Reading a two-helix binder against a core-binding domain, one substitution at a time

The target is a core-binding (CB) domain-containing protein from Bacillota, and the sequence used here may be one domain of a longer protein. Domains of this family are best known from tyrosine recombinases, where they help grip DNA.

Target sequence: MPAYRDKERNTWYSSFKYKDWSGKSRSKTKRGFATKKEAQNWENQFKLREFHELDMRFDKFYKLYLEYCQKRFKLNTVKTKDQIFTFHILTFFEEKRMNEITPAMVTAWQNILLDERDDENRSYSMTYLKTIHNQLSAIFNHACRFYNLPKNPARTVGNTG

The binder is a minibinder of 67 residues, built mainly from two helices joined by a glycine-rich loop.

Starting binder sequence: MSEELRKMLIRYYERRVEIFSKRAQKLQARYRKNGGSGNGAKIKKKIRRVMRLRNRLQRKLIKALRQ

Predicted structure:
């Protein structure tokens, strides 16, 4: 696949289709290469991988995870999970891709939760903080088990509680 | 704090402020519709709590933006 010129920026870019982790056809574009050869080499290296890392946005992956949970858990359990994700987890991680989330980001998120207050101006209980952390760990375990994510970034960071 | 983490923190507080603002708006609408019922005082109290939390988050957002 030939590299393309970005005349506006006087750079080169790569644009091509590939199969993602689910077998679905996707497009990839990467811009800002100084030379045509750099763009071509990057495309070739991308295509030589045996599988592509889970690069789906966290919020999109959450929809798949929620569907999985809906088939396996009672309605109230799913409702509680969704409330925790919407309020505490998605607010921090929703725009990050699953494969971009690091233990350092999880630690930063934990520190925010430790500093937060509820409607009554109280710190969250250790039990509630542990529940929130376990929900984050569970979605990453699901990704590792079924979607080829190499490591759970929440597992290498201790529980908040 | 890294610049990436700072940007994540800013977006976190922005989203939390939006959530509480929308929650307050829903409660205010419910109060206008049902404020003459026995529940009016409870709804008003919830609005005040939600707004205090929203304002705390807004101050944290402003602090993060100044960094």
């Amino acid at each position: 696949m030939p590299a393309y010129r970005d005349k506006e920026r006087n750079t080169w870019y790569s644009s091509f289709k590939y199969k993602d982790w689910s077998g679905k056809s996707r497009s990839k574009t990467k811009r800002g290469f100084a030379t045509k050869k750099e763009a071509q080499n990057w495309e070739n290296q991308f295509k030589l991988r045996e599988f592509h890392e889970l690069d789906m946005r966290f919020d999109k992956f959450y929809k798949l995870y929620l569907e999985y949970c809906q088939k396996r858990f009672k309605l109230n359990t799913v409702k509680t999970k969704d409330q925790i994700f919407t309020f505490h987890i998605l607010t921090f991680f929703e725009e990050k891709r699953m494969n971009e989330i690091t233990p350092a980001m999880v630690t930063a998120w934990q520190n925010i939760l430790l500093d937060e207050r509820d409607d009554e101006n109280r710190s969250y209980s250790m039990t509630y903080l542990k529940t929130i952390h376990n929900q984050l760990s569970a979605i990453f375990n699901h990704a590792c088990r079924f979607y080829n994510l190499p490591k759970n970034p929440a597992r290498t960071v201790g529980n908040t509680g | 704090m890294s610049e990436e983490l700072r940007k994540m923190l800013i977006r976190y507080y922005e989203r939390r402020v939006e959530i509480f603002s929308k929650r307050a708006q829903k409660l205010q609408a419910r109060y206008r519709k049902n404020g003459g019922s026995g529940n009016g005082a409870k709804i008003k109290k919830k609005i005040r709590r939600v707004m205090r939390l929203r304002n705390r988050l807004q101050r944290k957002l402003i602090k993060a933006l100044r960094q």

Everything that follows, structures and outcomes alike, is computed by a structure prediction model; nothing has been measured in a laboratory. Whether any of these designs really binds is unknown.

The site on the target has two characters. One part is greasy: Phe87, Phe92, Phe93, Ala104, Met105, Ala108 and Ile112 offer nonpolar surface along the target's helices. The other is mostly acidic: Glu94 and Glu95 sit beside the greasy patch, and Asp115, Glu116, Asp118, Asp119 and Glu120 cluster further along, with the target's Arg117 among them. Lys96 adds a positive charge near Met105.

The starting binder meets this surface mostly with its first helix. Its Leu5, Met8 and Leu9 face nonpolar target residues, its Tyr12 packs on the target's Thr91, Phe92 and Ile112, and its Arg11, Arg15 and Arg16 reach acidic ones. The second helix contributes less, chiefly through Arg49 and Leu53 near the target's Asp119. Each trial below changes the running best, meaning the best design found so far, and is compared with it.

The first trial makes one substitution on the first helix, L5I. L5I is likely an improvement by the model's prediction, and it is carried forward. In the starting binder, Leu5 packs on the target's Met105. Ile5 keeps that contact and adds the target's Ala104. The two side chains are equally greasy and equal in size but differ in shape, so the gain may come from a branched side chain fitting this nonpolar patch more fully. Elsewhere, the binder's Arg56 picks up a salt bridge with the target's Asp115, while Ile19 loses its contact with Phe87.

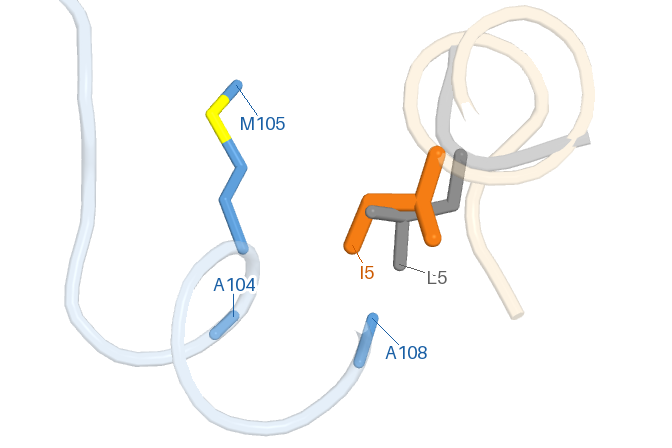
Close-up of L5I, with the old side chain in gray, the new one in orange, and the target's Ala104, Met105 and Ala108 in blue. Here and below, any dashes link polar atoms that lie close in one sampled model; the text counts only contacts that most of the models share.

The next trial moves to the second helix. Consider L53A, which tends to leave binding alone in the model's prediction, so the running best stays as it is. Leu53 packs on the target's Arg117, Asp118 and Asp119; Ala53, cut back to a single methyl group, only grazes Asp119. Since so much contact vanishes at so little predicted cost, the leucine probably contributes little here, which is plausible for a greasy side chain among charged neighbors. The binder's Arg56 also loses its contacts with Asp115, while Met8 gains Phe93 and Ile19 regains Phe87, so the changes elsewhere run both ways.

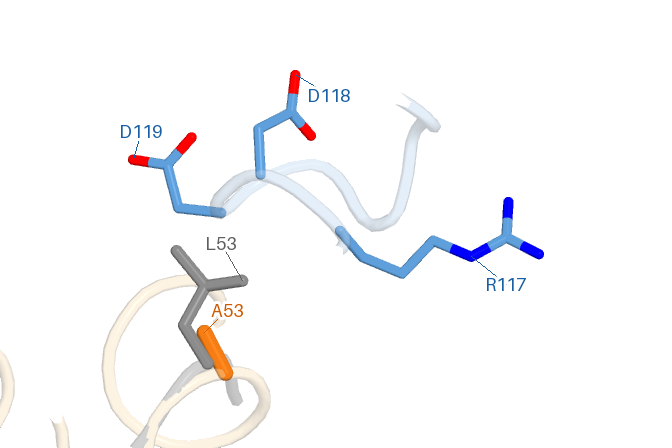
Close-up of L53A, with the target's Arg117, Asp118 and Asp119.

Back on the first helix, the following trial tests R11H. Variant R11H is annotated as affinity-enhancing, again as a prediction, and it joins the running best. Arg11 makes a salt bridge with the target's Glu95. His11 gives that up, but it hydrogen-bonds to the neighboring Glu94 and packs on both glutamates. A compact aromatic ring that can pack and hydrogen-bond at once may suit this spot better than a long, flexible charged chain. The binder's Met8 also gains contact with the target's Phe93.

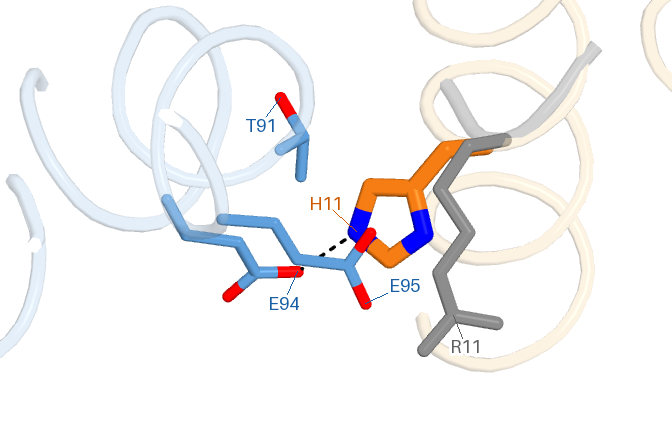
Close-up of R11H, with the target's Thr91, Glu94 and Glu95.

The next trial combines three substitutions: L9F and R15N on the first helix and L53F on the second. After L9F, R15N and L53F, the binder is predicted to show a large loss in affinity relative to the running best, and none of the three is kept. Leu9 packs on the target's Ile112; Phe9 spreads over Phe92, Ala108 and Ile112. Arg15 packs on Thr91 and makes a salt bridge with Glu94; Asn15 still packs on Thr91 and hydrogen-bonds to its backbone and to Glu94, but it carries no charge. Phe53 packs on Asp118 and Asp119, without Leu53's contact with Arg117. The lost positive charge facing Glu94 is one plausible cause, but the trial cannot separate it from the two added aromatic rings. Phe9 is a reminder that touching more of the target does not guarantee a better prediction.

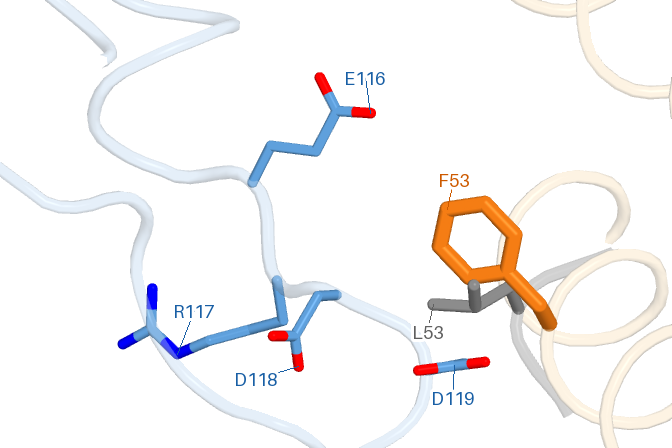
Close-up of L53F, with the target's Glu116, Arg117, Asp118 and Asp119.

Another set of three follows: L9T and R16K on the first helix and L65E on the second. Together, L9T, R16K and L65E are likely an improvement, by prediction, and all three are carried forward. Thr9 is smaller and more polar than Leu9 yet still packs on the target's Ile112. Arg16 hydrogen-bonds to the backbone of Phe87, packs on Thr91 and makes a salt bridge with Glu116. Lys16 keeps the hydrogen bond and packs on Phe87, but the salt bridge is gone. Residue 65 has no steady contact with the target before or after. The contacts do not show where the gain comes from, and no single substitution can be credited. What can be said is that position 16 remains positively charged and position 9 tolerates a smaller side chain in this setting.

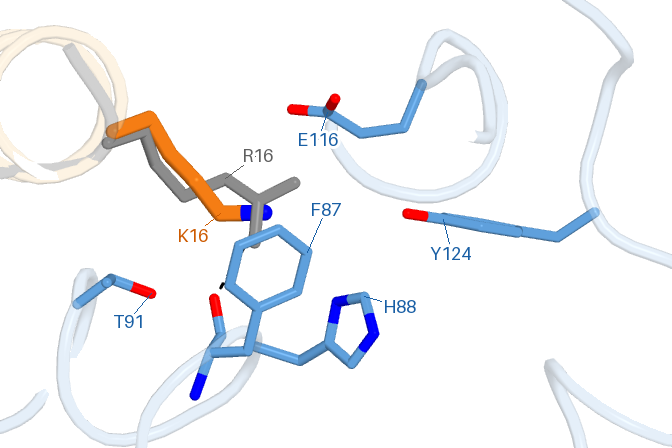
Close-up of R16K, with the target's Phe87, His88, Thr91, Glu116 and Tyr124.

The next trial brings M8L and R15D on the first helix and K60E on the second. Consider M8L, R15D and K60E together, a set which tends to worsen binding greatly in the model's prediction; the running best is unchanged. Before the change, Met8 packs on the target's Phe92, Phe93, Lys96 and Met105, Arg15 makes a salt bridge with Glu94, and Lys60 makes one with Asp115. Afterward, the model no longer settles on a reliable placement for the binder, so there are no new contacts to interpret. Two positive side chains that face acidic target residues have become negative, and repulsion between like charges is a reasonable suspect. The share owed to M8L stays unknown.

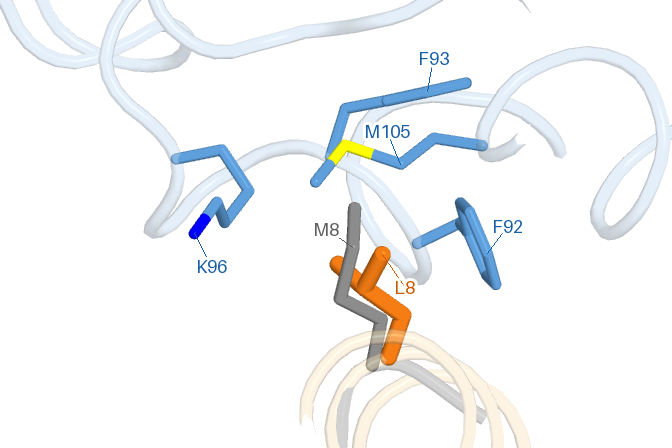
Close-up of M8L, with the variant laid onto the earlier design's pose and the target's Phe92, Phe93, Lys96 and Met105 shown.

A single substitution near the start of the second helix comes next, A41K. Variant A41K is annotated as affinity-preserving in this prediction, and the running best stands. Neither Ala41 nor Lys41 makes steady contact with the target. The most likely reading is simple: a side chain this far from the interface has little to influence, even when it gains a charge.

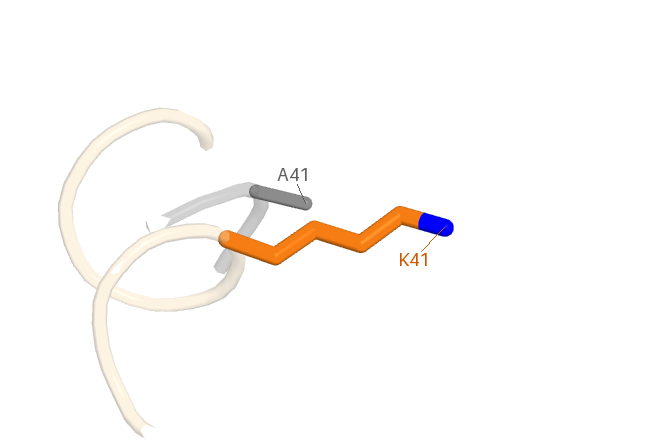
Close-up of A41K, where no target residue is close enough to be drawn.

The following trial places a charge toward the far end of the first helix, with Q28R. After Q28R, the binder is predicted to show parity in affinity with the running best, which is left as it is. Gln28 has no steady contact with the target, and Arg28 finds none either. An added positive charge does not appear to help merely because the target has acidic patches; it probably has to reach one.

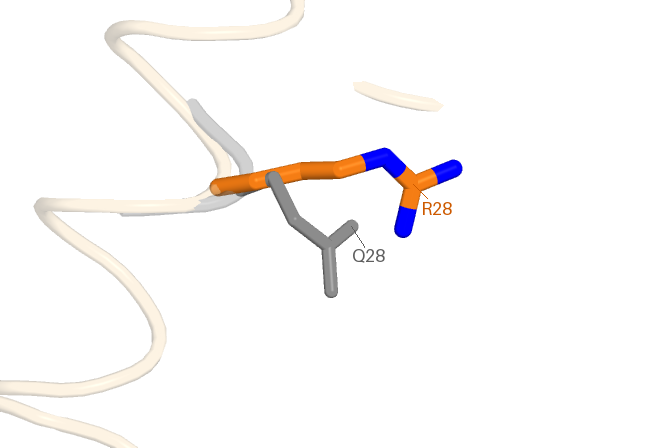
Close-up of Q28R, where no target residue is close enough to be drawn.

R49A then trims a long side chain on the second helix. R49A is likely a wash in the model's prediction, and the running best is retained. Arg49 only brushes the target's Asp119 and Glu120, and Ala49 only brushes Asp119. Although its charge suits these acidic neighbors, the arginine makes no firm contact with them, which may be why losing it costs so little.

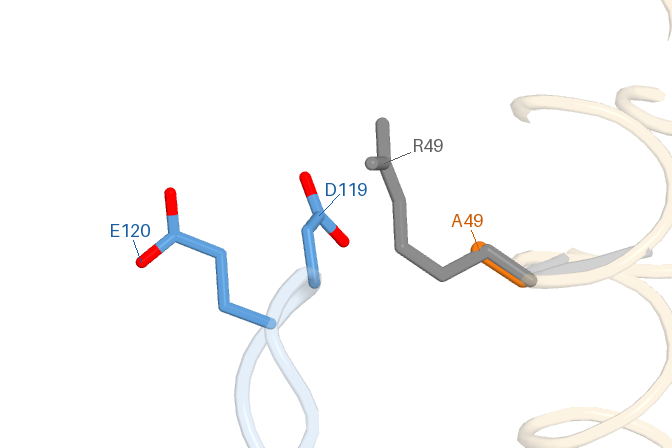
Close-up of R49A, with the target's Asp119 and Glu120.

Near the end of the second helix, the next trial tests A64T. Consider A64T, which tends to leave binding alone, as predicted, so nothing changes in the running best. Ala64 and Thr64 both lack steady contact with the target. The added hydroxyl group has no partner there, so a neutral result is unsurprising.

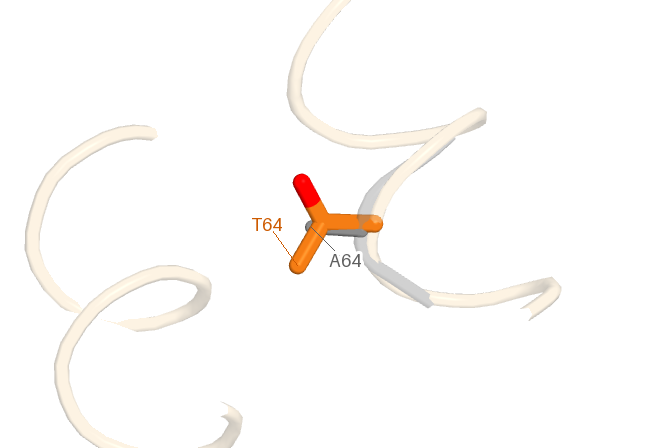
Close-up of A64T, where no target residue is close enough to be drawn.

Three substitutions arrive together in the next trial: R15V and K16R on the first helix and R49H on the second. Variant R15V, K16R and R49H is annotated as affinity-lowering, a plain predicted loss, and it is set aside. Val15 still packs on the target's Thr91 but cannot make Arg15's salt bridge with Glu94. Arg16 keeps the hydrogen bond to the backbone of Phe87 and the packing on Phe87, and it gains a salt bridge with Glu116. His49, like Arg49, makes only slight contact, here with Asp119. The binder's Arg23 also stops packing on Phe87. Losing the charge opposite Glu94 is a likely contributor, though the trial does not isolate it. The new salt bridge at position 16 evidently does not rescue the set.

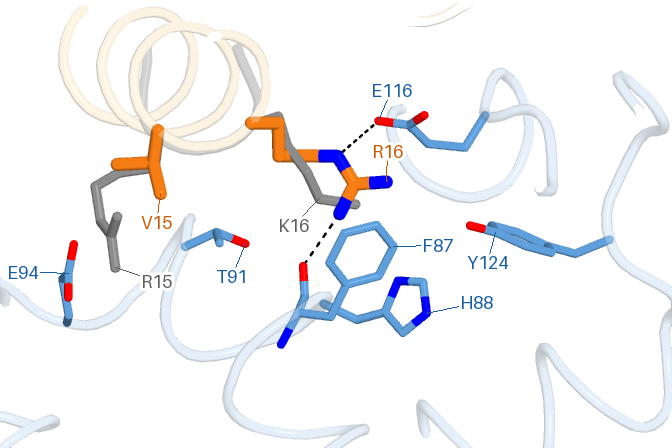
Close-up of K16R and R15V, with the target's Phe87, His88, Thr91, Glu94, Glu116 and Tyr124.

The next trial joins N34A, near the end of the first helix, to R49A and R56E on the second. After N34A, R49A and R56E, the binder is predicted to show parity in affinity with the running best, which remains in place. Residue 34 has no steady contact in either form, and Ala49 again barely meets Asp119. The striking change is at position 56. Arg56 makes a salt bridge with the target's Asp115, hydrogen-bonds to its backbone and packs on Arg117, a residue of like charge. Glu56 makes no steady contact at all. Meanwhile, the binder's Lys60 gains a hydrogen bond to the backbone of Asp115, and Tyr13 gains packing on Ile112. These gains may offset the loss, so Arg56 looks replaceable in this setting, despite its many contacts.

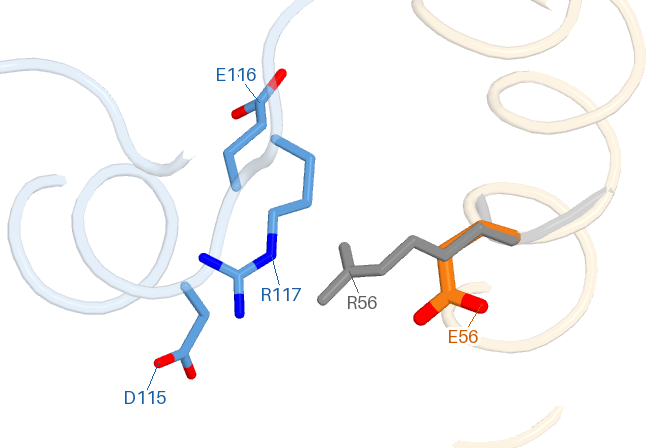
Close-up of R56E, with the target's Asp115, Glu116 and Arg117.

K16Y is tested alone in the next trial. K16Y is likely a serious setback, with a large predicted loss, and Lys16 stays. On contacts alone this is puzzling. Tyr16 keeps the hydrogen bond to the backbone of the target's Phe87 and the packing on Phe87, then adds packing on Thr91 and a hydrogen bond to His88. The binder's Arg23 even gains a salt bridge with Asp119, while Ile19 loses Phe87. The listed contacts do not explain so large a drop. The loss of a positive charge near an acidic part of the target is one possibility, no more.

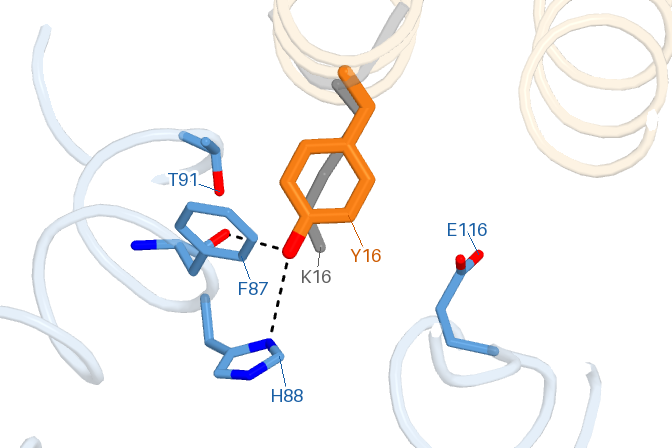
Close-up of K16Y, with the target's Phe87, His88, Thr91 and Glu116.

The second helix is revisited with L53N. Consider L53N, which tends to leave binding alone according to the prediction, and the running best is kept. Leu53 packs on the target's Arg117 and Asp119; Asn53 makes only faint contact with Asp118 and Asp119. The binder's Arg56 trades its contacts with Asp115 for a salt bridge with Glu116. As with alanine at this position, losing the leucine's packing seems to cost little, and the polar replacement brings no visible advantage.

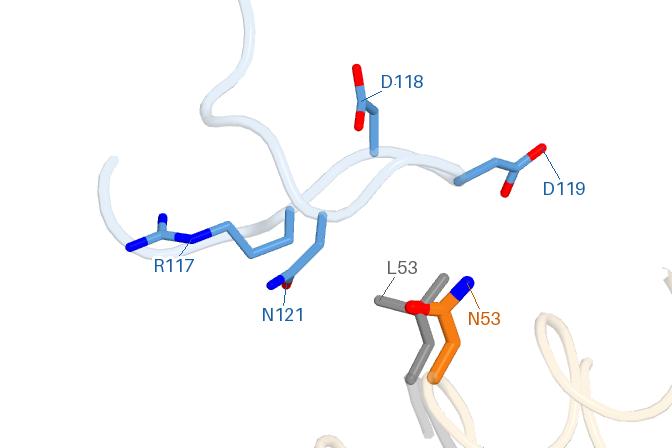
Close-up of L53N, with the target's Arg117, Asp118, Asp119 and Asn121.

The next trial combines M8Q on the first helix with R52K and R56Q on the second. Variant M8Q, R52K and R56Q is annotated as affinity-lowering, a plain loss by prediction, and it is not carried forward. Gln8 hydrogen-bonds to the backbone of the target's Phe92 and packs on Phe92 and Lys96, but it loses Met8's contacts with Phe93 and Met105. Lys52 gains a hydrogen bond to the backbone of Asp119, where Arg52 only skims Asn121. Gln56 loses Arg56's salt bridge with Asp115. Nearby, Glu4 and Ile5 each lose a packing contact, with Lys96 and Met105 respectively. A polar side chain replacing a greasy one in a nonpolar patch may explain part of the loss, but the three changes cannot be separated.

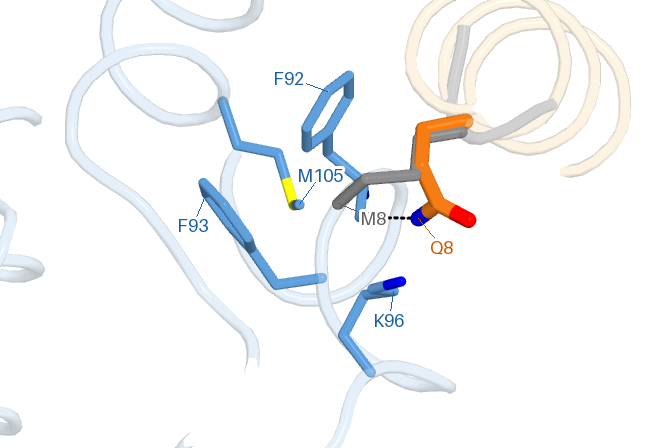
Close-up of M8Q, with the target's Phe92, Phe93, Lys96 and Met105.

Another trio comes next: T9V and Y12H on the first helix and R49A on the second. After T9V, Y12H and R49A, the binder is predicted to show parity in affinity with the running best, so the design stays as it was. Val9 packs on the target's Ile112, just as Thr9 does. Tyr12 packs on Thr91, Phe92, Ile112 and Glu116 and hydrogen-bonds to Glu116. His12 retains most of that packing and hydrogen-bonds to both Thr91 and Glu116. Ala49 once more barely meets Asp119. The shared abilities of tyrosine and histidine, an aromatic ring plus hydrogen bonding, may be why the swap is tolerated.

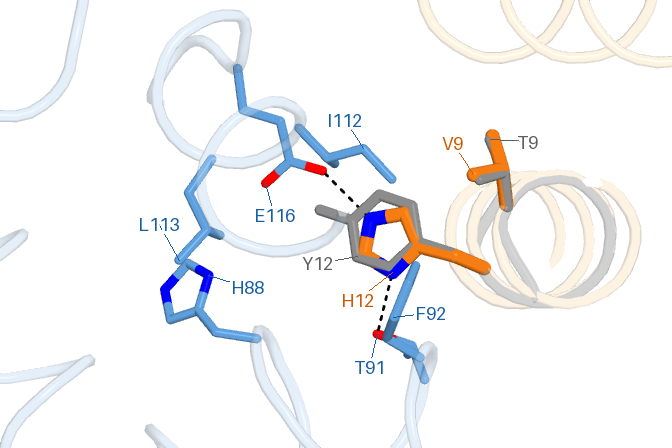
Close-up of Y12H and T9V, with the target's His88, Thr91, Phe92, Ile112, Leu113 and Glu116.

That was the last trial. The overall best is the design carrying L5I, R11H, L9T, R16K and L65E, and its predicted gain over the starting binder is large.

Final binder sequence: MSEEIRKMTIHYYERKVEIFSKRAQKLQARYRKNGGSGNGAKIKKKIRRVMRLRNRLQRKLIKAERQ

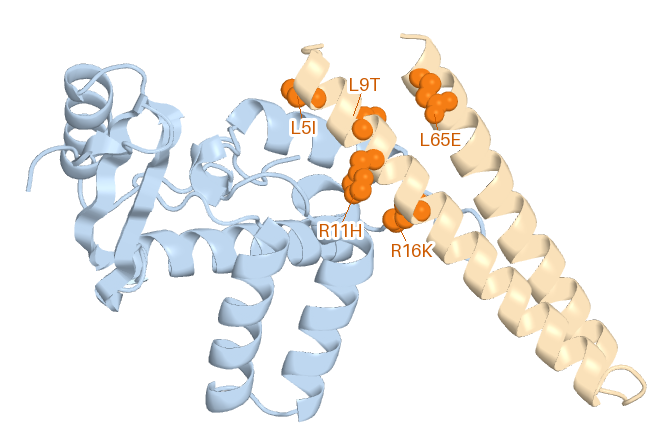
The whole final complex, with the target in pale blue, the binder in pale orange, and the side chains that differ from the start as orange spheres.

What does this target want from a binder? The predictions favor a first helix that carries most of the interface. At position 5, they favor a branched, greasy side chain against the target's Ala104 and Met105. At position 8, methionine is the safer choice beside Phe92, Phe93 and Met105, although both alternatives were tried only in company. Position 9 accepts small side chains such as threonine or valine against Ile112; phenylalanine appeared only in a losing set. At position 11, histidine is favored over arginine beside Glu94 and Glu95. Position 12 appears to suit an aromatic ring that can also hydrogen-bond.

Positive charge deserves care at two places. Arg15 faces Glu94, and every set that replaced it, with asparagine, aspartate or valine, was predicted to do worse, though never in isolation. Position 16 favors lysine; tyrosine there is the clearest single substitution to avoid, even with its extra contacts.

The second helix is more forgiving. Position 49 tolerates alanine, as does position 53, which also accepts asparagine. Arg56 looks useful on paper, but its importance is unsettled, since one set without it held level and another fell. Lys60 is worth keeping opposite Asp115 until it is tested alone. Positions 28, 41 and 64 lie away from the target, and changes there are predicted to matter little. Above all, the predictions favor matching charge and greasiness to the surface over simply counting contacts.